# Substitutions in a nanobody designed against a Chryseobacterium lipocalin-like protein

The starting design was a nanobody (VHH) modelled against a lipocalin-like domain-containing protein from Chryseobacterium. Its CDR3 lay across largely hydrophobic strands of the target, while CDR1, CDR2 and part of the framework met the adjoining loops. All structures were computed, and each effect on binding was judged from a model's assessment of the predicted interface, not from measurement.

Target sequence: MMKSFSYLFIFFLTAISSNAFSQQIQKEMIVGKWQPYLSTLEAYDFTGKKEVKTDSKFSANDIMQFNADGSINDGGQRYYSYSIEPDTKTLYLFDELHYEKKFEISQLDKTTMKLIMRVAETHNERTSRGIWTLILKRKK

Starting design: EVQLVESGGGLVQPGRSLTLSCAASGFTVSTAKLGWYRQAPGKQRELVAAILVDDTRYADSVKGRFTISRDNAKNSIYLQMNSLRPEDTALYYCAAEPEFTIFSYWGQGTQVTVSS

Co-folded model of the target and the binder:
């Protein structure tokens, strides 16, 4: 039971560190054109073995324009709208099947947006996990 | 390298059927979001049909006449088009969004022309 006090203190310090990006997310910060720059999937099998897959081959057709009214213009016409939950720093993208992709916004400044999606898959009671990171750069 | 190659387009009479095929390489179709889109001259490209796993969506104008499907073993996507009408005339594109991307890959398109 005395271990729980130490865990709570360590948890608090770790939570403070993980919340270094404390600026409130405003829609105005996202409005504009964003060029995908880097997409990275870090996958961990049930034993913890890590594999990393990276894609950096993007074109002007991949630019996403986030409009002030919540709509998206993308070159592919497969994402139509977005929304933001400021309390959790979450970006939702909505597609032509009415599915959403839910991203944590881990960095957002005048030039860079970094999005994270945490994923898990369980097969035969073995859980594999992944962290998908998408980096976009603002375009004029 | 991701590639999508459409085939099966052509000139057909109204009321007839066509099957469009799309051979995919560089990713696995079983977990990708897949779709068929079409563009008629002077019009914007529009969704015809989409599939993710077993969930499907169709444009209202084709519902009940067109069926999207995939064959995981052949890594291919299909569009069965029945009861074709002149307004179905368009260039038809296969599209895919592989798992853990937000960007679609597109084929070159295959022309479908429905006329007497």

Residues are numbered sequentially along each chain, not by an antibody scheme. In CDR3, Phe100 rested on target Leu41, Val119 and Trp132, Ile102 sat among target residues including Met64, Tyr79 and Leu134, and Phe103 lay against target Pro36, Phe58 and Asp62. Binder Glu97 formed a salt bridge with target Lys101, and binder Leu52 and Asp55 met target Tyr99. In CDR1, Lys33 paired with target Asp95 and Glu96, close to target Arg78.

Trial 1. F100L, in CDR3, increased predicted affinity over the starting design. Leucine kept the contacts with target Leu41 and Val119 and the backbone hydrogen bond to target Trp132, but no longer packed against that tryptophan, which binder Phe103 now reached. The smaller hydrophobic side chain may have let the loop settle differently on the strands. This variant became the current lead.

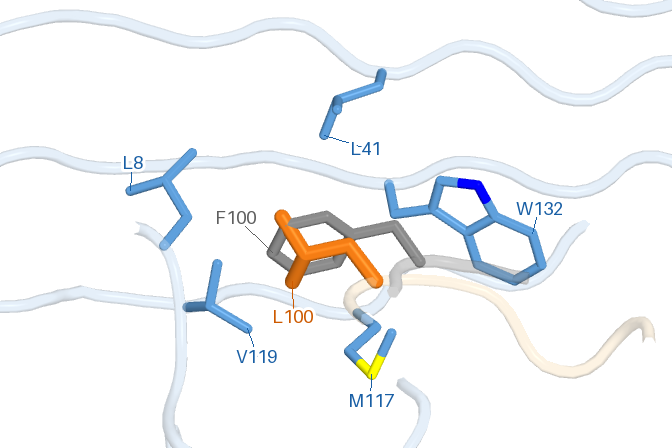
F100L is shown with target Leu41, Val119 and Trp132, with the old side chain in gray, the new one in orange and target residues in blue. Each close-up shows one of several predicted models, with close polar atoms joined by dashes; the discussion ignores those that don't recur across predictions.

Trial 2. E99Q and F103R, both in CDR3, left predicted affinity essentially unchanged. Neither glutamate nor glutamine at position 99 held a steady contact. Binder Phe103 had lain against target Pro36, Phe58, Gln77, Trp132 and Leu134. In a shifted pose, arginine kept only Phe58 of these, but formed salt bridges with target Asp55 and Asp62 and a hydrogen bond to the target Lys57 backbone. The polar gains apparently offset the lost packing, and the current lead was retained.

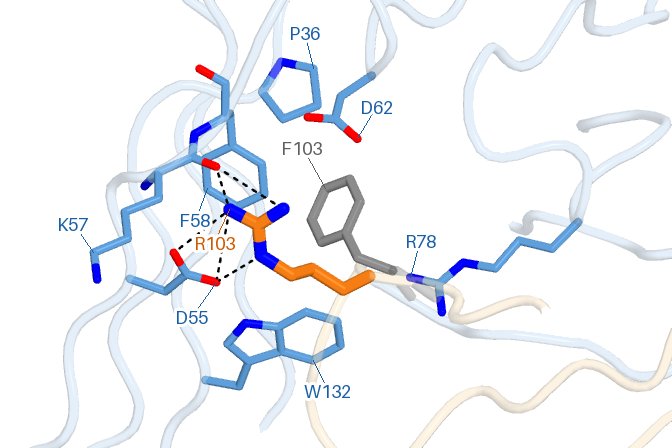
F103R is shown with target Pro36, Asp55, Lys57, Phe58 and Asp62.

Trial 3. Predicted affinity decreased sharply with R57S and E99V. In CDR2, Arg57 had packed against target His98 and hydrogen-bonded to it. Serine lost both interactions, although it kept a bond to the target Glu96 backbone and touched target Leu97. Binder Val99 reached target Glu121, while other CDR3 residues lost packing on target Leu41, Met64 and Tyr79. Either substitution could have been responsible, and neither was kept.

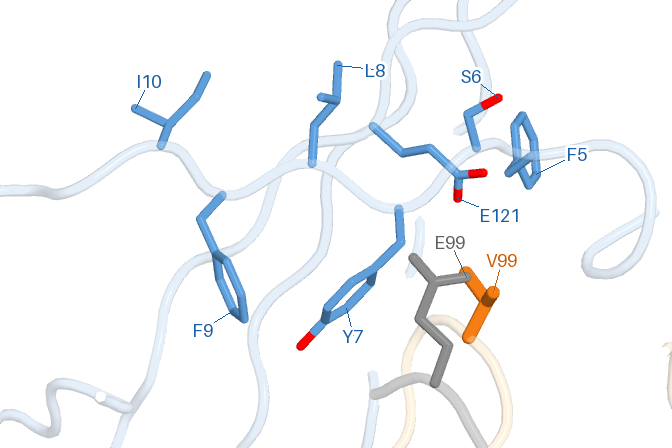
E99V is shown with target Glu121 and the target segment from Phe5 to Ile10.

Trial 4. A50V with E99K decreased predicted affinity. Valine met the same target residues as the CDR2 alanine it replaced, Glu96 and Leu97, and binder Lys99 gained a salt bridge with target Glu121. These contacts did not explain the decrease, and the pair was set aside.

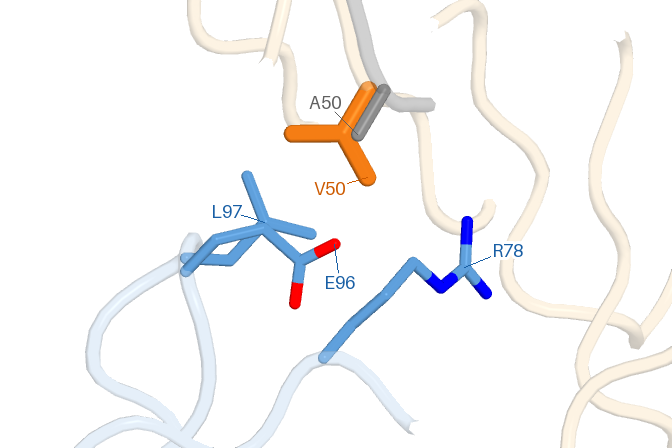
A50V is shown with target Arg78, Glu96 and Leu97.

Trial 5. E97V, in CDR3, caused a large decrease in predicted affinity. Glutamate had formed a salt bridge with target Lys101 and had both packed against and hydrogen-bonded to target Tyr79. With valine, the nanobody could not be placed on the target with confidence. A short, nonpolar side chain can make neither polar interaction, which suggested that they helped to anchor the loop. Glu97 was retained.

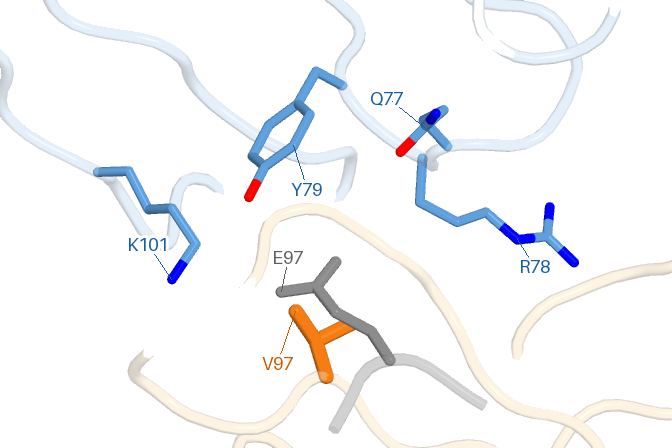
E97V is shown with target Gln77, Arg78, Tyr79 and Lys101.

Trial 6. F103R alone made no appreciable difference to predicted affinity. As in trial 2, the pose shifted, and arginine traded most of the phenylalanine's packing for a salt bridge with target Asp55 and a hydrogen bond to the target Lys57 backbone, while staying on target Phe58. The position seemed able to use either the hydrophobic surface or its acidic edge. The current lead kept phenylalanine.

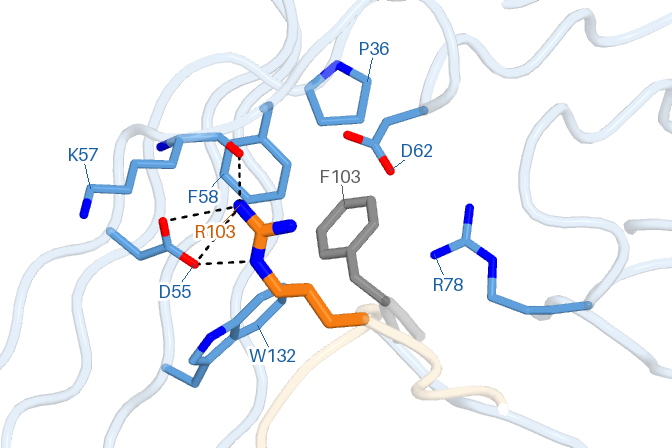
F103R is shown among target Asp55, Lys57, Phe58, Asp62 and Trp132.

Trial 7. Together, E97Y and T101V greatly decreased predicted affinity. Tyrosine gave up the glutamate's links to target Tyr79 and Lys101, instead meeting target Arg78, Glu96 and Leu97 in an altered pose. Binder Thr101 had only grazed the target, and Val101 made a backbone hydrogen bond to target Arg78. Binder Lys33 also lost its salt bridge with target Asp95. The result fitted a need for glutamate at position 97, though the second substitution may have contributed. Both were dropped.

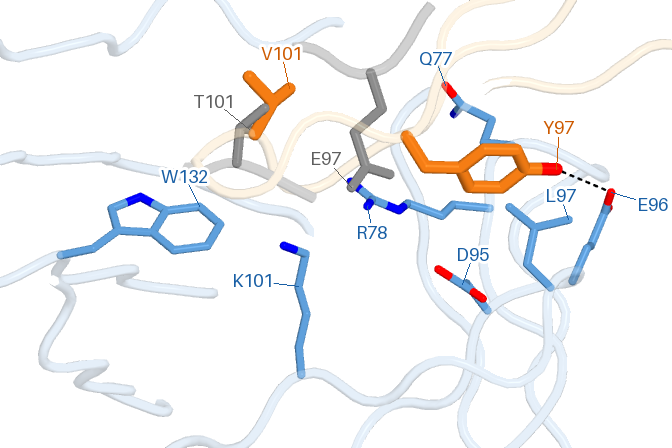
E97Y and T101V are shown with target Arg78, Glu96, Leu97, Lys101 and Trp132.

Trial 8. Predicted affinity decreased with A50I and T56F, both in CDR2. Isoleucine contacted target Glu96 and Leu97 as alanine had, and Phe56, like threonine, only brushed target Leu97. CDR3 gained some contacts but lost the packing of Glu97 on target Tyr79 and of Leu100 on target Leu41. As in trial 4, a bulkier residue at position 50 may have nudged the binder, but neither trial isolated that effect. The current lead was unchanged.

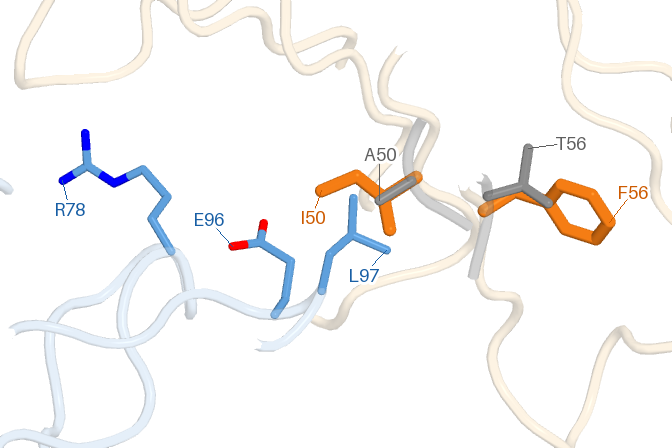
A50I and T56F are shown with target Arg78, Glu96 and Leu97.

Trial 9. I51A, in CDR2, decreased predicted affinity steeply. Ile51 had made only marginal contact with target Leu97, yet the alanine variant had no reliable pose, so direct contacts did not account for the loss. This residue usually points into the nanobody's own core, and shortening it may have loosened the support for CDR2. Isoleucine was kept.

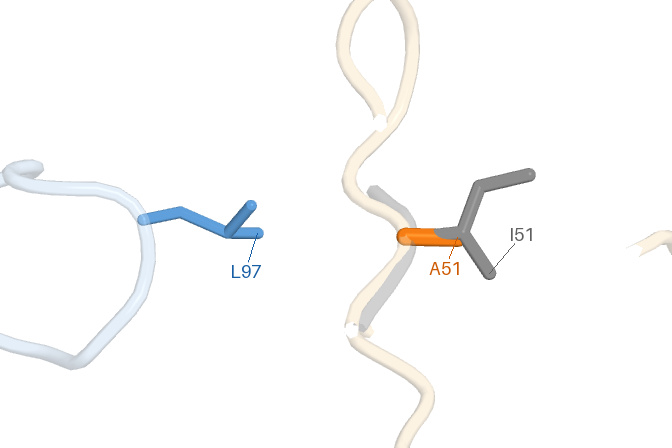
I51A is shown near target Leu97, with the variant laid onto the earlier design's pose.

Trial 10. On its own, E99Q decreased predicted affinity. Glutamate had no steady partner, and glutamine only skimmed target Glu121. Elsewhere, binder Lys33 lost a backbone hydrogen bond to target Arg78, while binder Ser104 gained packing on it. These small changes offered no clear reason for a cost that had not been apparent alongside F103R in trial 2. Glu99 stayed.

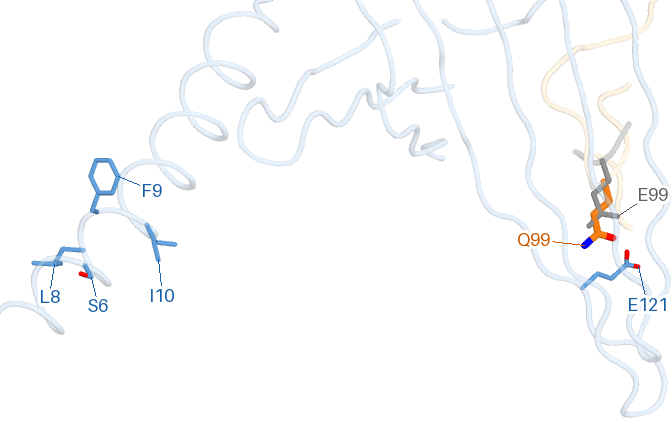
E99Q is shown with target Ser6, Leu8, Phe9, Ile10 and Glu121.

Trial 11. F103I brought a decrease in predicted affinity. Isoleucine preserved the contacts with target Pro36, Phe58, Trp132 and Leu134 but not Gln77. Nearby, binder Leu100 lost its backbone hydrogen bond to target Trp132, and binder Ile102 left target Met64, although other contacts formed. The branched side chain may have seated CDR3 less well than the longer, flat-ended phenylalanine or arginine. It was not carried forward.

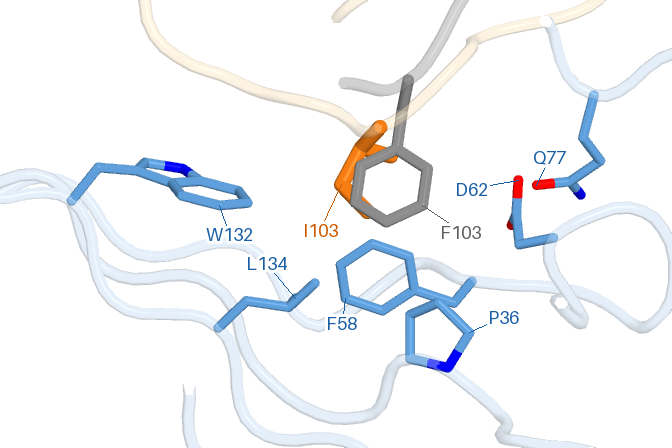
F103I is shown with target Pro36, Phe58, Gln77, Trp132 and Leu134.

Trial 12. Predicted affinity increased with L100F and S104P, both in CDR3. The restored Phe100 packed against target Leu41, Val119 and Trp132. Proline replaced the serine's hydrogen bond to target Arg78 with packing on target Gln77 and Arg78, and the pose shifted, bringing binder Lys33 onto target Tyr99 and binder Leu47 onto target Asp95. This variant differed from the starting design only by S104P, so proline was favorable in that background, perhaps because its ring stiffened the loop. Leu100 was not tested alongside it. The variant became the current lead.

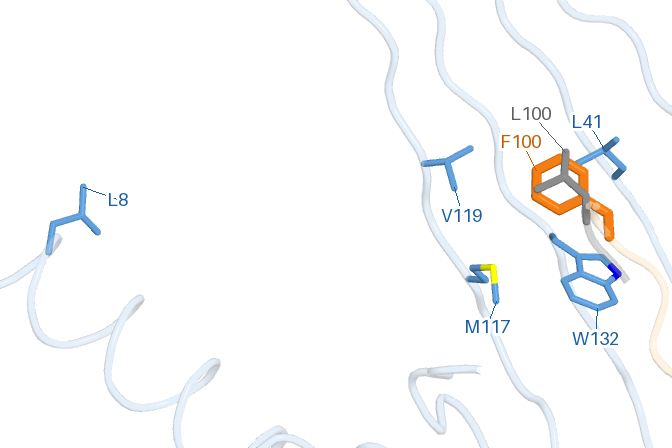
L100F is shown with target Leu41, Met117, Val119 and Trp132.

Trial 13. K33N, in CDR1, greatly decreased predicted affinity. Although close to the like charge of target Arg78, lysine had packed against that residue and target Tyr99 and formed a salt bridge with target Asp95. Asparagine scarcely reached Arg78 or Tyr99, and binder Ala50 and Asp55 also lost interactions with that tyrosine. Removing the charge repulsion apparently could not make up for the shorter reach and lost salt bridge. The substitution was discarded.

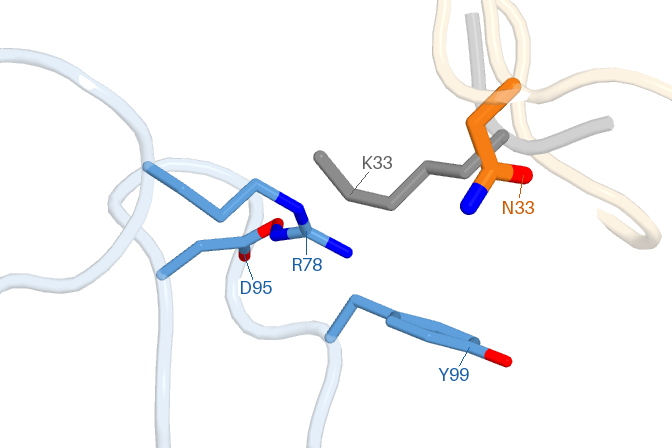
K33N is shown with target Arg78, Asp95 and Tyr99.

Trial 14. With F100M, predicted affinity decreased. Methionine touched the same target residues as phenylalanine, Leu41, Val119 and Trp132, and binder Glu97 and Glu99 even gained contacts, so the contacts alone gave no explanation. A flexible chain may have fitted this patch less snugly than the ring. Phe100 remained in the current lead.

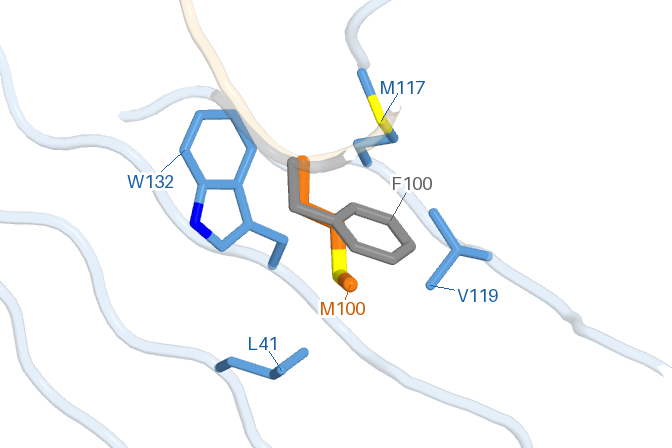
F100M is shown with target Leu41, Met117, Val119 and Trp132.

Trial 15. D55W combined with I102A produced a large decrease in predicted affinity. Binder Asp55 had held target Tyr99 through packing and hydrogen bonds, and binder Ile102 had lain against target Tyr79 and Leu134. No dependable pose emerged for the variant. Replacing a small hydrogen-bond acceptor with a bulky ring, removing hydrophobic bulk from CDR3, or both could have been the cause. Neither substitution was kept.

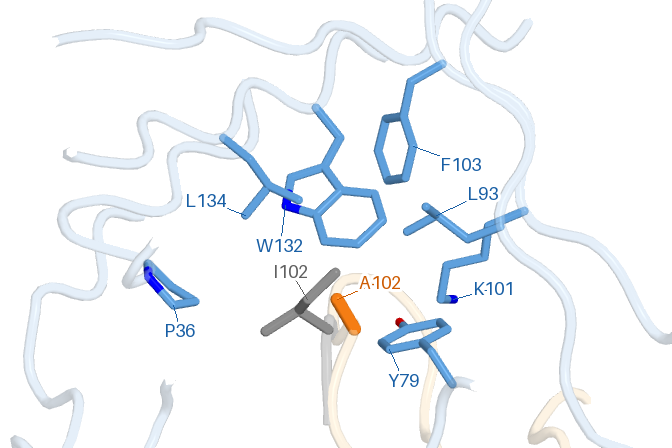
I102A is shown with target Tyr79, Leu93, Trp132 and Leu134, with the variant laid onto the earlier design's pose.

Trial 16. K33W increased predicted affinity. Tryptophan kept the lysine's packing on target Arg78 and Tyr99, and replaced the salt bridge to target Asp95 with packing and a hydrogen bond. Binder Glu97 regained its hold on target Tyr79 as binder Ile102 and Phe103 lost interactions with it, and framework Trp106 hydrogen-bonded to target Gln77. The indole probably filled space that asparagine could not, while offering a hydrogen-bond donor with no positive charge beside target Arg78. This variant became the current lead.

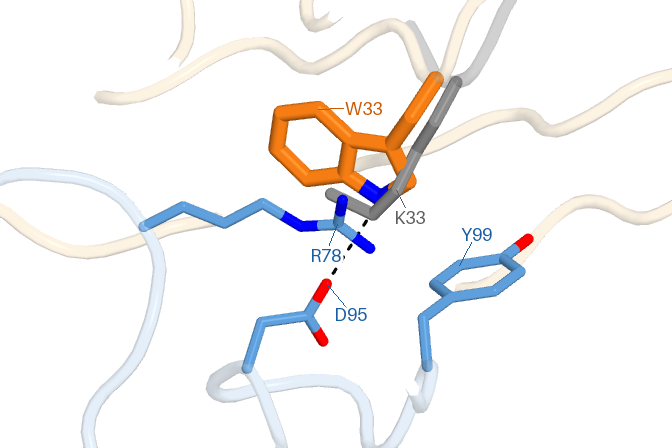
K33W is shown with target Arg78, Asp95 and Tyr99.

The best design overall was that of trial 16, which differed from the starting design by K33W and S104P. Its predicted affinity was far higher than that of the starting design, and its interface was modelled with confidence.

Final design: EVQLVESGGGLVQPGRSLTLSCAASGFTVSTAWLGWYRQAPGKQRELVAAILVDDTRYADSVKGRFTISRDNAKNSIYLQMNSLRPEDTALYYCAAEPEFTIFPYWGQGTQVTVSS

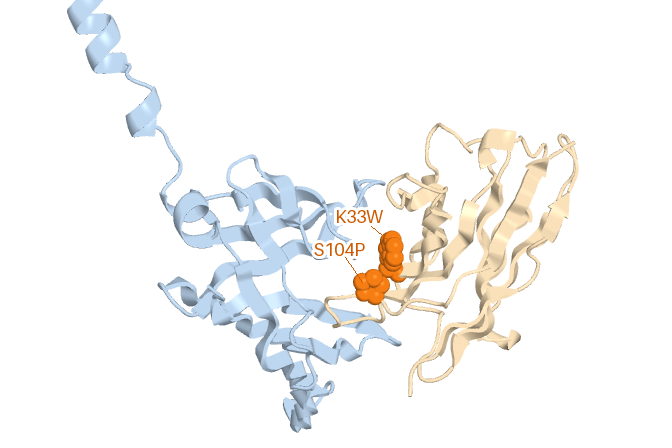
The whole final complex is shown with the target in pale blue, the binder in pale orange and the side chains that differ from the start as orange spheres.

Overall, the predictions favored a binder that gripped the target's loops around Arg78 and Tyr99 while covering its strands with hydrophobic CDR3 side chains. At the loops, they favored a large, uncharged hydrogen-bond donor, tryptophan, at binder position 33, proline at 104 against target Arg78, and glutamate at 97 to engage target Arg78, Tyr79 and Lys101. On the strands, phenylalanine at binder position 100 was preferred to methionine alongside Pro104, although leucine was preferred to phenylalanine alongside Ser104. Binder position 103 accepted phenylalanine or arginine. The predictions also supported keeping binder Ala50, Asp55 and Arg57 around target Tyr99, and Ile102 on target Trp132 and Leu134, though these were changed only in paired substitutions. They disfavored a short polar residue at 33, loss of the carboxylate at 97 and isoleucine at 103. They also argued against shortening binder Ile51 or replacing binder Glu99, even though neither made much contact with the target.